# Side-chain replacements in a minibinder against XisI

The target was the XisI protein from Bacteroidota: MDKITQYQQIILALLQEYAAIKKTLTPGITSQLLIDRENHHYQLLSIGWHNNRFTYTIAFHFDIIDGKIWIQQNNTDALIADELVEKGVSREDIVLGFVPEKAREYSGYGMG

The starting minibinder was: PSPAERAFQQGVFRAANRLLERMMSAVTQLANAGRPGEMPAEIDEILAEGEKIAVAELSRKHGKPPDVVRAAYRRQAAKVIKLVREIVEDYLQ

Co-folded model of the target and the binder:
Amino acid sequence: MDKITQYQQIILALLQEYAAIKKTLTPGITSQLLIDRENHHYQLLSIGWHNNRFTYTIAFHFDIIDGKIWIQQNNTDALIADELVEKGVSREDIVLGFVPEKAREYSGYGMG
Amino acid sequence: PSPAERAFQQGVFRAANRLLERMMSAVTQLANAGRPGEMPAEIDEILAEGEKIAVAELSRKHGKPPDVVRAAYRRQAAKVIKLVREIVEDYLQ
């Protein structure tokens, strides 16, 4: 199995785990996996009505770019990069896209 | 430094890396909510939780006294906080 396919499977498994958790937490809010397999864009969206408020929040956004997983959005308290490493992703293949480039050398992950 | 000391220091750096990720997530959430240039109100809680976890994990794994681990961790955490503050200040400039 090539690295990009392996990373895709890891991302999908992770997003499905979080979708299952979020499904049980808040009535009226659903989770949608928004997946572009061809161009490697992977999102988890929370959407719906709860207590007269409409939720529309991208919890996670991952891209695979040049064989690396870019974390473009993390609207949670989870250490999602650490979870990717635990699932077998090499640290140099993870980029904290939401962190400015000048600070990425201090992240312990890839530079991009 | 000995191989054991290098392994301990690597563990400290990993713990500091986790602090950077957690802090940048909090700062980014504030910026996305229209509050760039602000540090998280929960910064002391983030620091305390990260330290508690790092001290417990590293003292057990490397057989070091908690006070030694805490001092080593705090030196790296201070560098992380300084970097995050500089990033937050850049939002205003």

Every structure and binding outcome here was computed rather than measured.

## Step 1: Arg18His and Glu21Val

In the starting design, the first baseline, helix 1 residues Arg18 and Glu21 both lay against target Leu79. Arg18 formed a salt bridge with target Asp82, and Glu21 hydrogen-bonded to the target backbone at Ile80 and Ala81. The binder with both replacements was predicted to be comparable to the baseline, which stayed in place.

His18 and Val21 only grazed the target, and backbone hydrogen bonds disappeared elsewhere too. The contacts did not explain why this cost so little.

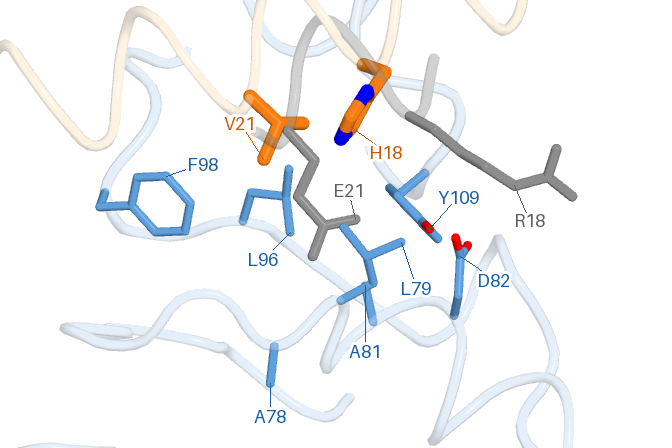
Arg18His and Glu21Val near target Leu79, Asp82 and Leu96, with old side chains gray, new ones orange and target residues blue. The close-ups each come from a single predicted structure, whose polar contacts are dashed; the discussion ignores those that don't recur across predictions.

## Step 2: Asn17Met and Gln29Val

Binder Asn17 and Gln29 hydrogen-bonded to the target backbone at Tyr106 and Thr76, respectively. The prediction marked this variant as strongly affinity-lowering, and it was dropped.

No reliable pose emerged. Neither new side chain could supply those hydrogen bonds, but the blame could not be assigned to either alone.

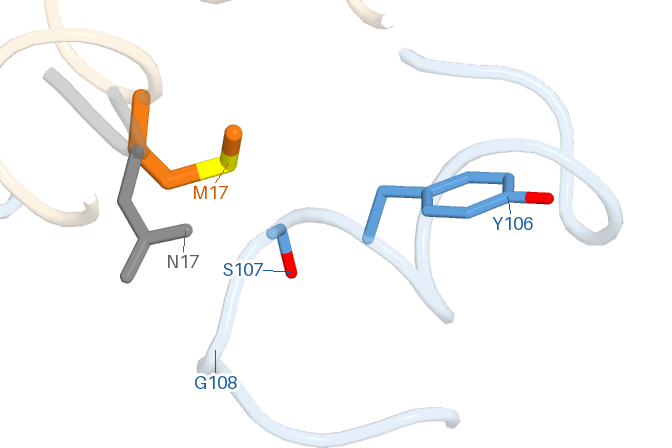
Asn17Met with target Tyr106, Ser107 and Gly108.

## Step 3: Ile43Val

Ile43, in binder helix 2, had no lasting target contact. Shortening it left predicted affinity about unchanged, and the baseline stood.

Val43 also stayed clear of the target, probably explaining the indifference.

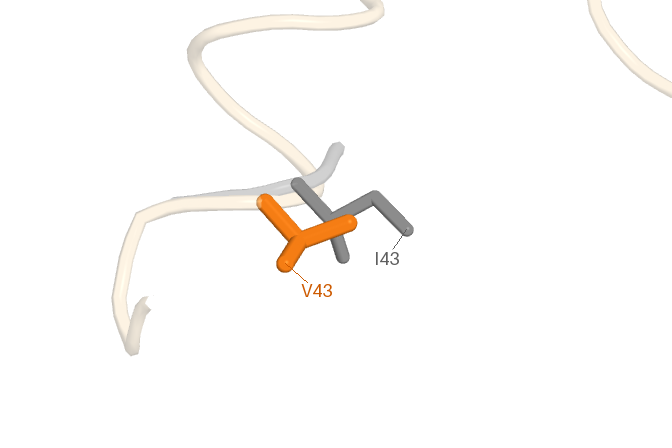
Ile43Val, with no target residue close enough to draw.

## Step 4: Ser25Glu

Ser25, in binder helix 1, hydrogen-bonded to the target's loop backbone at Asn74 and Thr76. Compared with the baseline, Ser25Glu was predicted to reduce affinity and was set aside.

The binder could not be placed with confidence. A longer, negative side chain may have been a poor match for the loop's backbone oxygens.

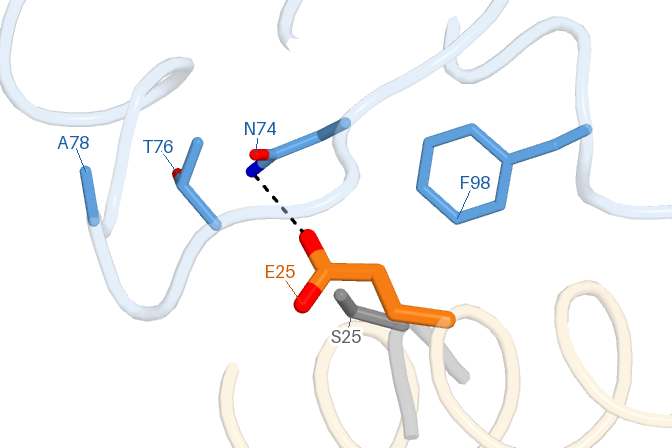
Ser25Glu with target Asn74, Thr76, Ala78 and Phe98.

## Step 5: Glu21Lys and Ile87Met

Besides its hydrogen bonds, binder Glu21 touched target Leu79, Ala81 and Leu96, while Ile87 in helix 3 met target Pro100 and Ala103. The sequence containing both replacements was modelled as binding far more loosely and was discarded.

Its pose was uncertain. Lysine cannot accept hydrogen bonds from backbone amides as glutamate can, so the charge reversal was a plausible cause, though Met87 may have contributed.

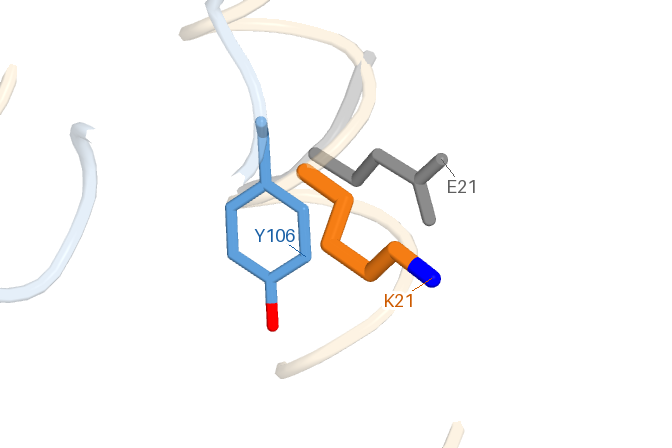
Glu21Lys with target Tyr106, the old binder laid onto the new pose.

## Step 6: Asn17Gly and Ile87Val

Binder Asn17 sat against target Ser107 and Gly108 while bonding to the Tyr106 backbone, and binder Ile87 touched target Pro100 and Ala103. With this pair, the binder ended up with far better predicted binding and became the baseline.

Gly17 only brushed the target, and Val87 still met target Pro100. Binder Phe13 and Lys79 now rested against target Tyr106. Smaller residues may have let both helices settle around that ring, although neither replacement was tested alone.

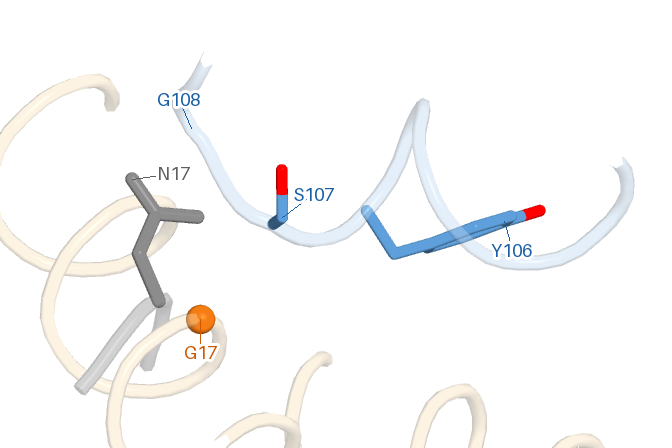
Asn17Gly with target Tyr106, Ser107 and Gly108.

## Step 7: Ser25Ala and Thr28Val

Binder Ser25 still bonded to the target loop, while Thr28 skimmed target Gln73 and Phe98. The binder with both replacements came out comparable to the baseline in the predictions and was not kept.

Both new side chains leaned on target Phe98, and binder Gln29 gained a hydrogen bond to the target backbone at Asn74. Together these may have offset the loss of serine's hydroxyl.

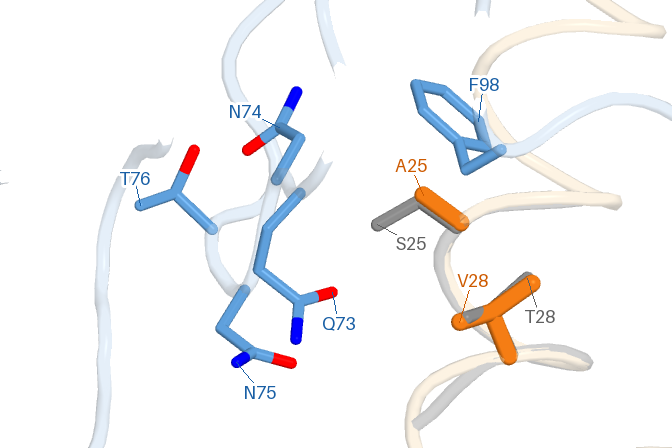
Ser25Ala and Thr28Val with target Gln73, Asn74, Thr76 and Phe98.

## Step 8: Glu21Arg and Arg22Thr

Binder Glu21 bonded to the target backbone at Ile80, and its neighbour Arg22 lay across target Asp77 and Leu79. This variant was computed to be sharply affinity-lowering and went no further.

There was no trustworthy pose. A positive charge at position 21 was again a suspect, but so was the loss of Arg22.

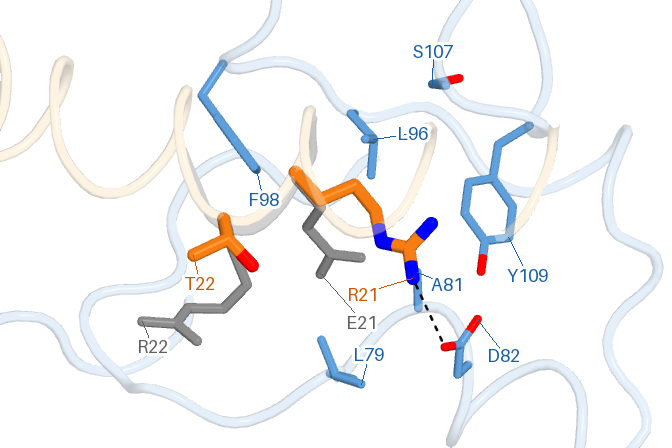
Glu21Arg and Arg22Thr with target Leu79, Ala81, Asp82 and Leu96.

## Step 9: Phe13Met and Glu21Lys

In binder helix 1, Phe13 covered target Tyr106 and Gly108, while Glu21 touched target Leu79 and Leu96. Together the replacements lowered predicted affinity greatly, so the baseline held.

The pose was again unresolved. A positive residue at position 21 had now fared badly alongside three different replacements, suggesting a shared cause without isolating it.

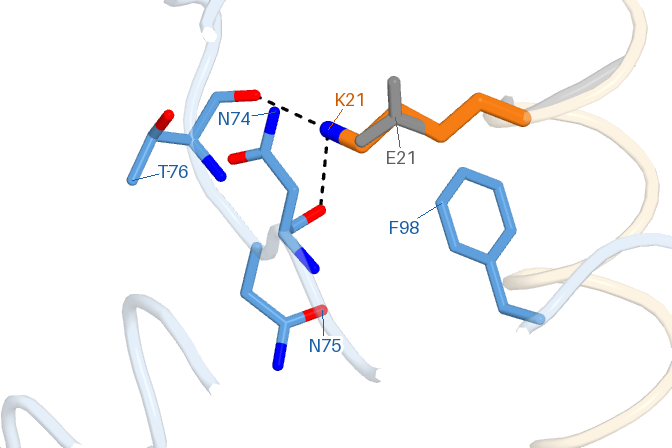
Glu21Lys with target Asn74, Asn75, Thr76 and Phe98, the old binder laid onto the new pose.

## Step 10: Ser25Asn

Binder Ser25 held the target backbone at Asn74 and Thr76. Relative to the baseline, Ser25Asn was predicted to preserve affinity, and serine stayed.

Asn25 traded the hydrogen bonds for packing against target Asn74 and Phe98. With alanine and asparagine both tolerated, glutamate's trouble probably came from its charge or length.

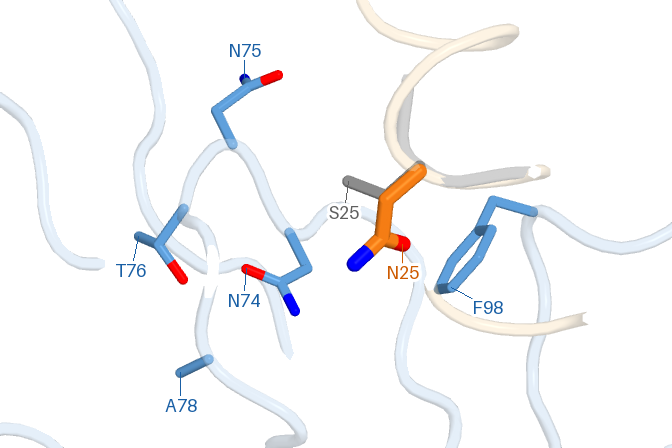
Ser25Asn with target Asn74, Thr76 and Phe98.

## Step 11: Ala26Lys

Ala26, in binder helix 1, made no consistent target contact. The sequence containing Ala26Lys was predicted to bind more tightly and became the baseline.

Lys26 just reached target Asp77. Binder Leu20 gained contact with target Val99 and Ala103, and binder Leu83 with target Lys102, while the binder's Arg18, Arg22 and Val87 each lost some packing. Charge attraction or this small reseating could have supplied the benefit.

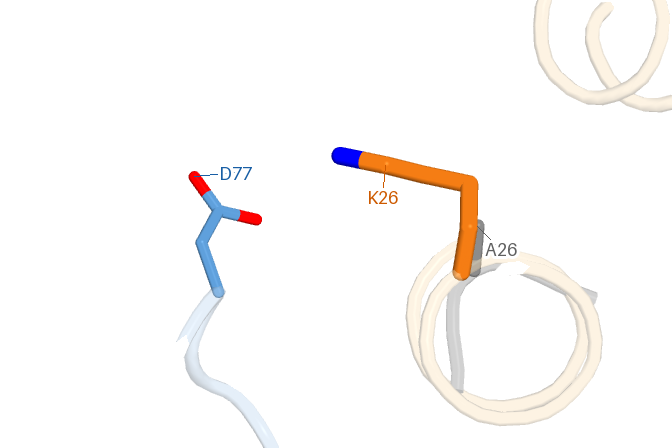
Ala26Lys with target Asp77.

## Step 12: Gly50Arg

Gly50, in binder helix 2, had no regular partner on the target. With arginine there, the binder ended up binding better in the model, and the replacement was carried forward.

Arg50 only grazed target Leu79, but binder Arg22 regained its packing against target Asp77. Extra positive charge may have suited this acidic stretch, or replacing a flexible glycine may have steadied the helix.

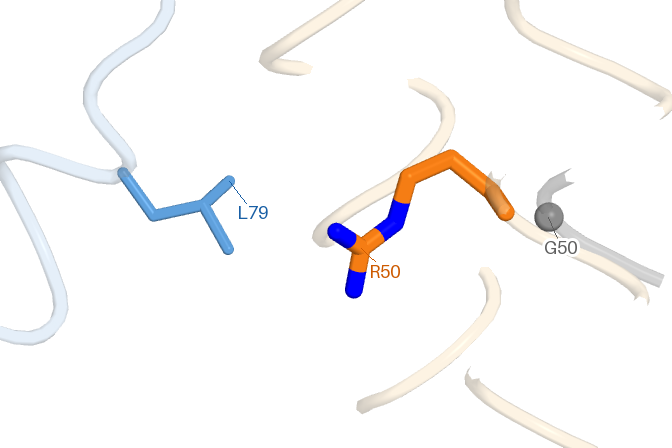
Gly50Arg with target Leu79.

## Step 13: Arg18Tyr

Binder Arg18 touched target Leu79 and paired with Asp82, but also sat near the target's positive Arg91. The binder with Arg18Tyr was a predicted match for the baseline, which was retained.

Tyr18 lay against target Leu79 and Asp82 and hydrogen-bonded to the latter. That bond, with less charge repulsion, plausibly made up for the salt bridge.

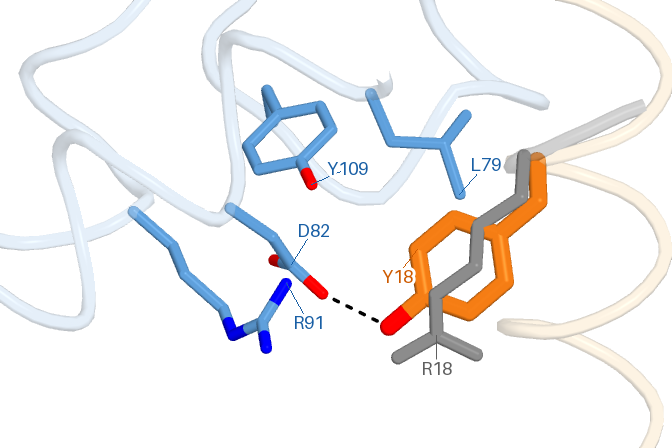
Arg18Tyr with target Leu79, Asp82, Arg91 and Tyr109.

## Step 14: Glu21Gln

Binder Glu21 bonded to the target backbone at Ile80 and Ala81. The Glu21Gln variant was classed by prediction as affinity-preserving and was not adopted.

Gln21 lost those bonds but still touched target Leu79 and Leu96. Like valine earlier, it suggested that a negative charge was dispensable here.

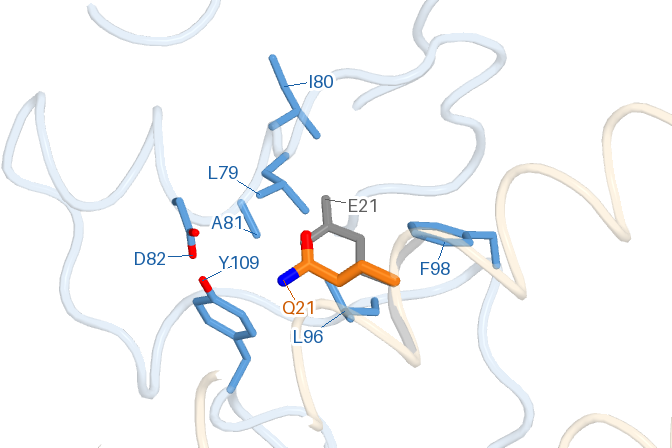
Glu21Gln with target Leu79, Ile80, Ala81 and Leu96.

## Step 15: Met24Tyr and Val87Phe

Binder Met24 covered target Phe98, Val99 and Pro100, the last of which binder Val87 now only brushed. The two aromatic replacements kept computed affinity about level, leaving the baseline unchanged.

Tyr24 extended to target Ala103, and Phe87 pressed against target Pro100. However, target Lys102 lost its contact with binder Leu83 and its salt bridge with binder Glu86, perhaps cancelling the gain.

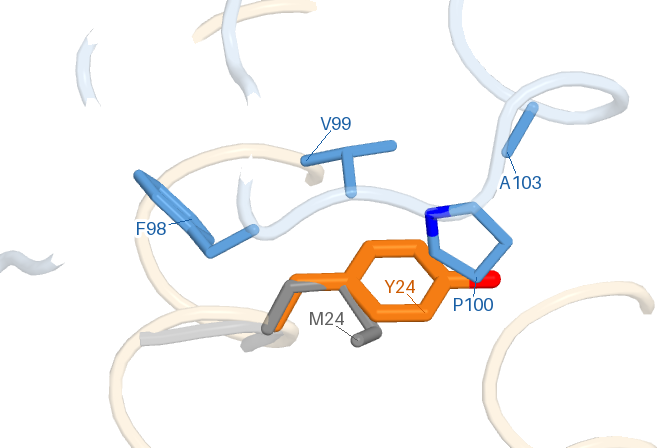
Met24Tyr with target Phe98, Val99, Pro100 and Ala103.

## Step 16: Arg18Gly

Binder Arg18 still spanned target Leu79 and Asp82. Compared with the baseline, Arg18Gly was predicted to reduce affinity and was rejected.

Gly18 scarcely reached target Leu79 and offered Asp82 nothing. Histidine had been tolerated with similarly little contact, albeit alongside Glu21Val in an earlier baseline, so glycine's tendency to loosen helices may also have mattered.

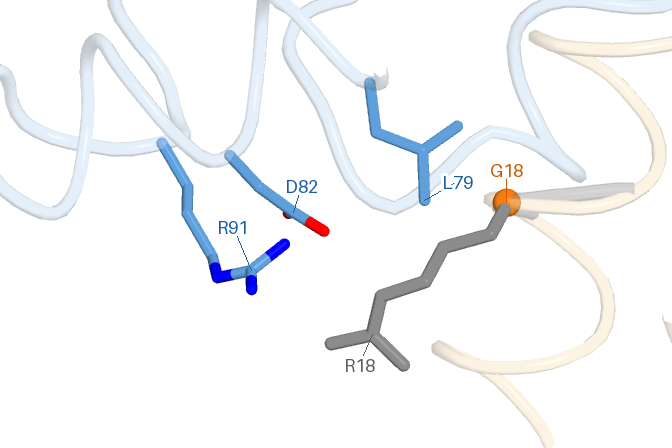
Arg18Gly with target Leu79, Asp82 and Arg91.

## What XisI wanted from a binder

The best design came from step 12 and carried Asn17Gly, Ala26Lys, Gly50Arg and Ile87Val. It had a confidently modelled interface and far better predicted binding than the start.

Its sequence was: PSPAERAFQQGVFRAAGRLLERMMSKVTQLANAGRPGEMPAEIDEILAEREKIAVAELSRKHGKPPDVVRAAYRRQAAKVIKLVREVVEDYLQ

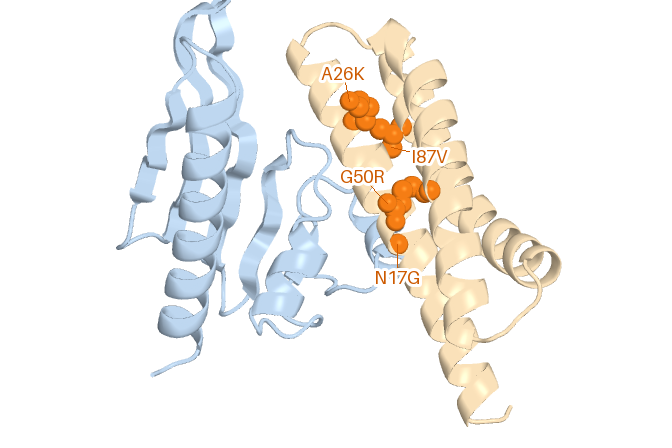
The final complex, with the target pale blue, the binder pale orange and side chains that differ from the start as orange spheres.

The predictions favored a hydrophobic face on binder helices 1 and 3. Phe13, Leu20 and Leu83, joined by Lys79, surrounded target Tyr106, while Met24 covered target Phe98 to Pro100 and Glu86 paired with target Lys102. Small residues at binder positions 17 and 87 were favored as a pair, whereas aromatics at 24 and 87 added nothing overall.

Near target Asp77 and Leu79, the predictions favored positive side chains, with binder Lys26 and Arg50 joining Arg22. Binder position 18 accepted arginine or tyrosine against target Asp82, position 21 took glutamate or a neutral residue, and position 25 suited a compact, uncharged one. They disfavored glycine at 18, glutamate at 25, Met17 combined with Val29, and every variant with lysine or arginine at 21.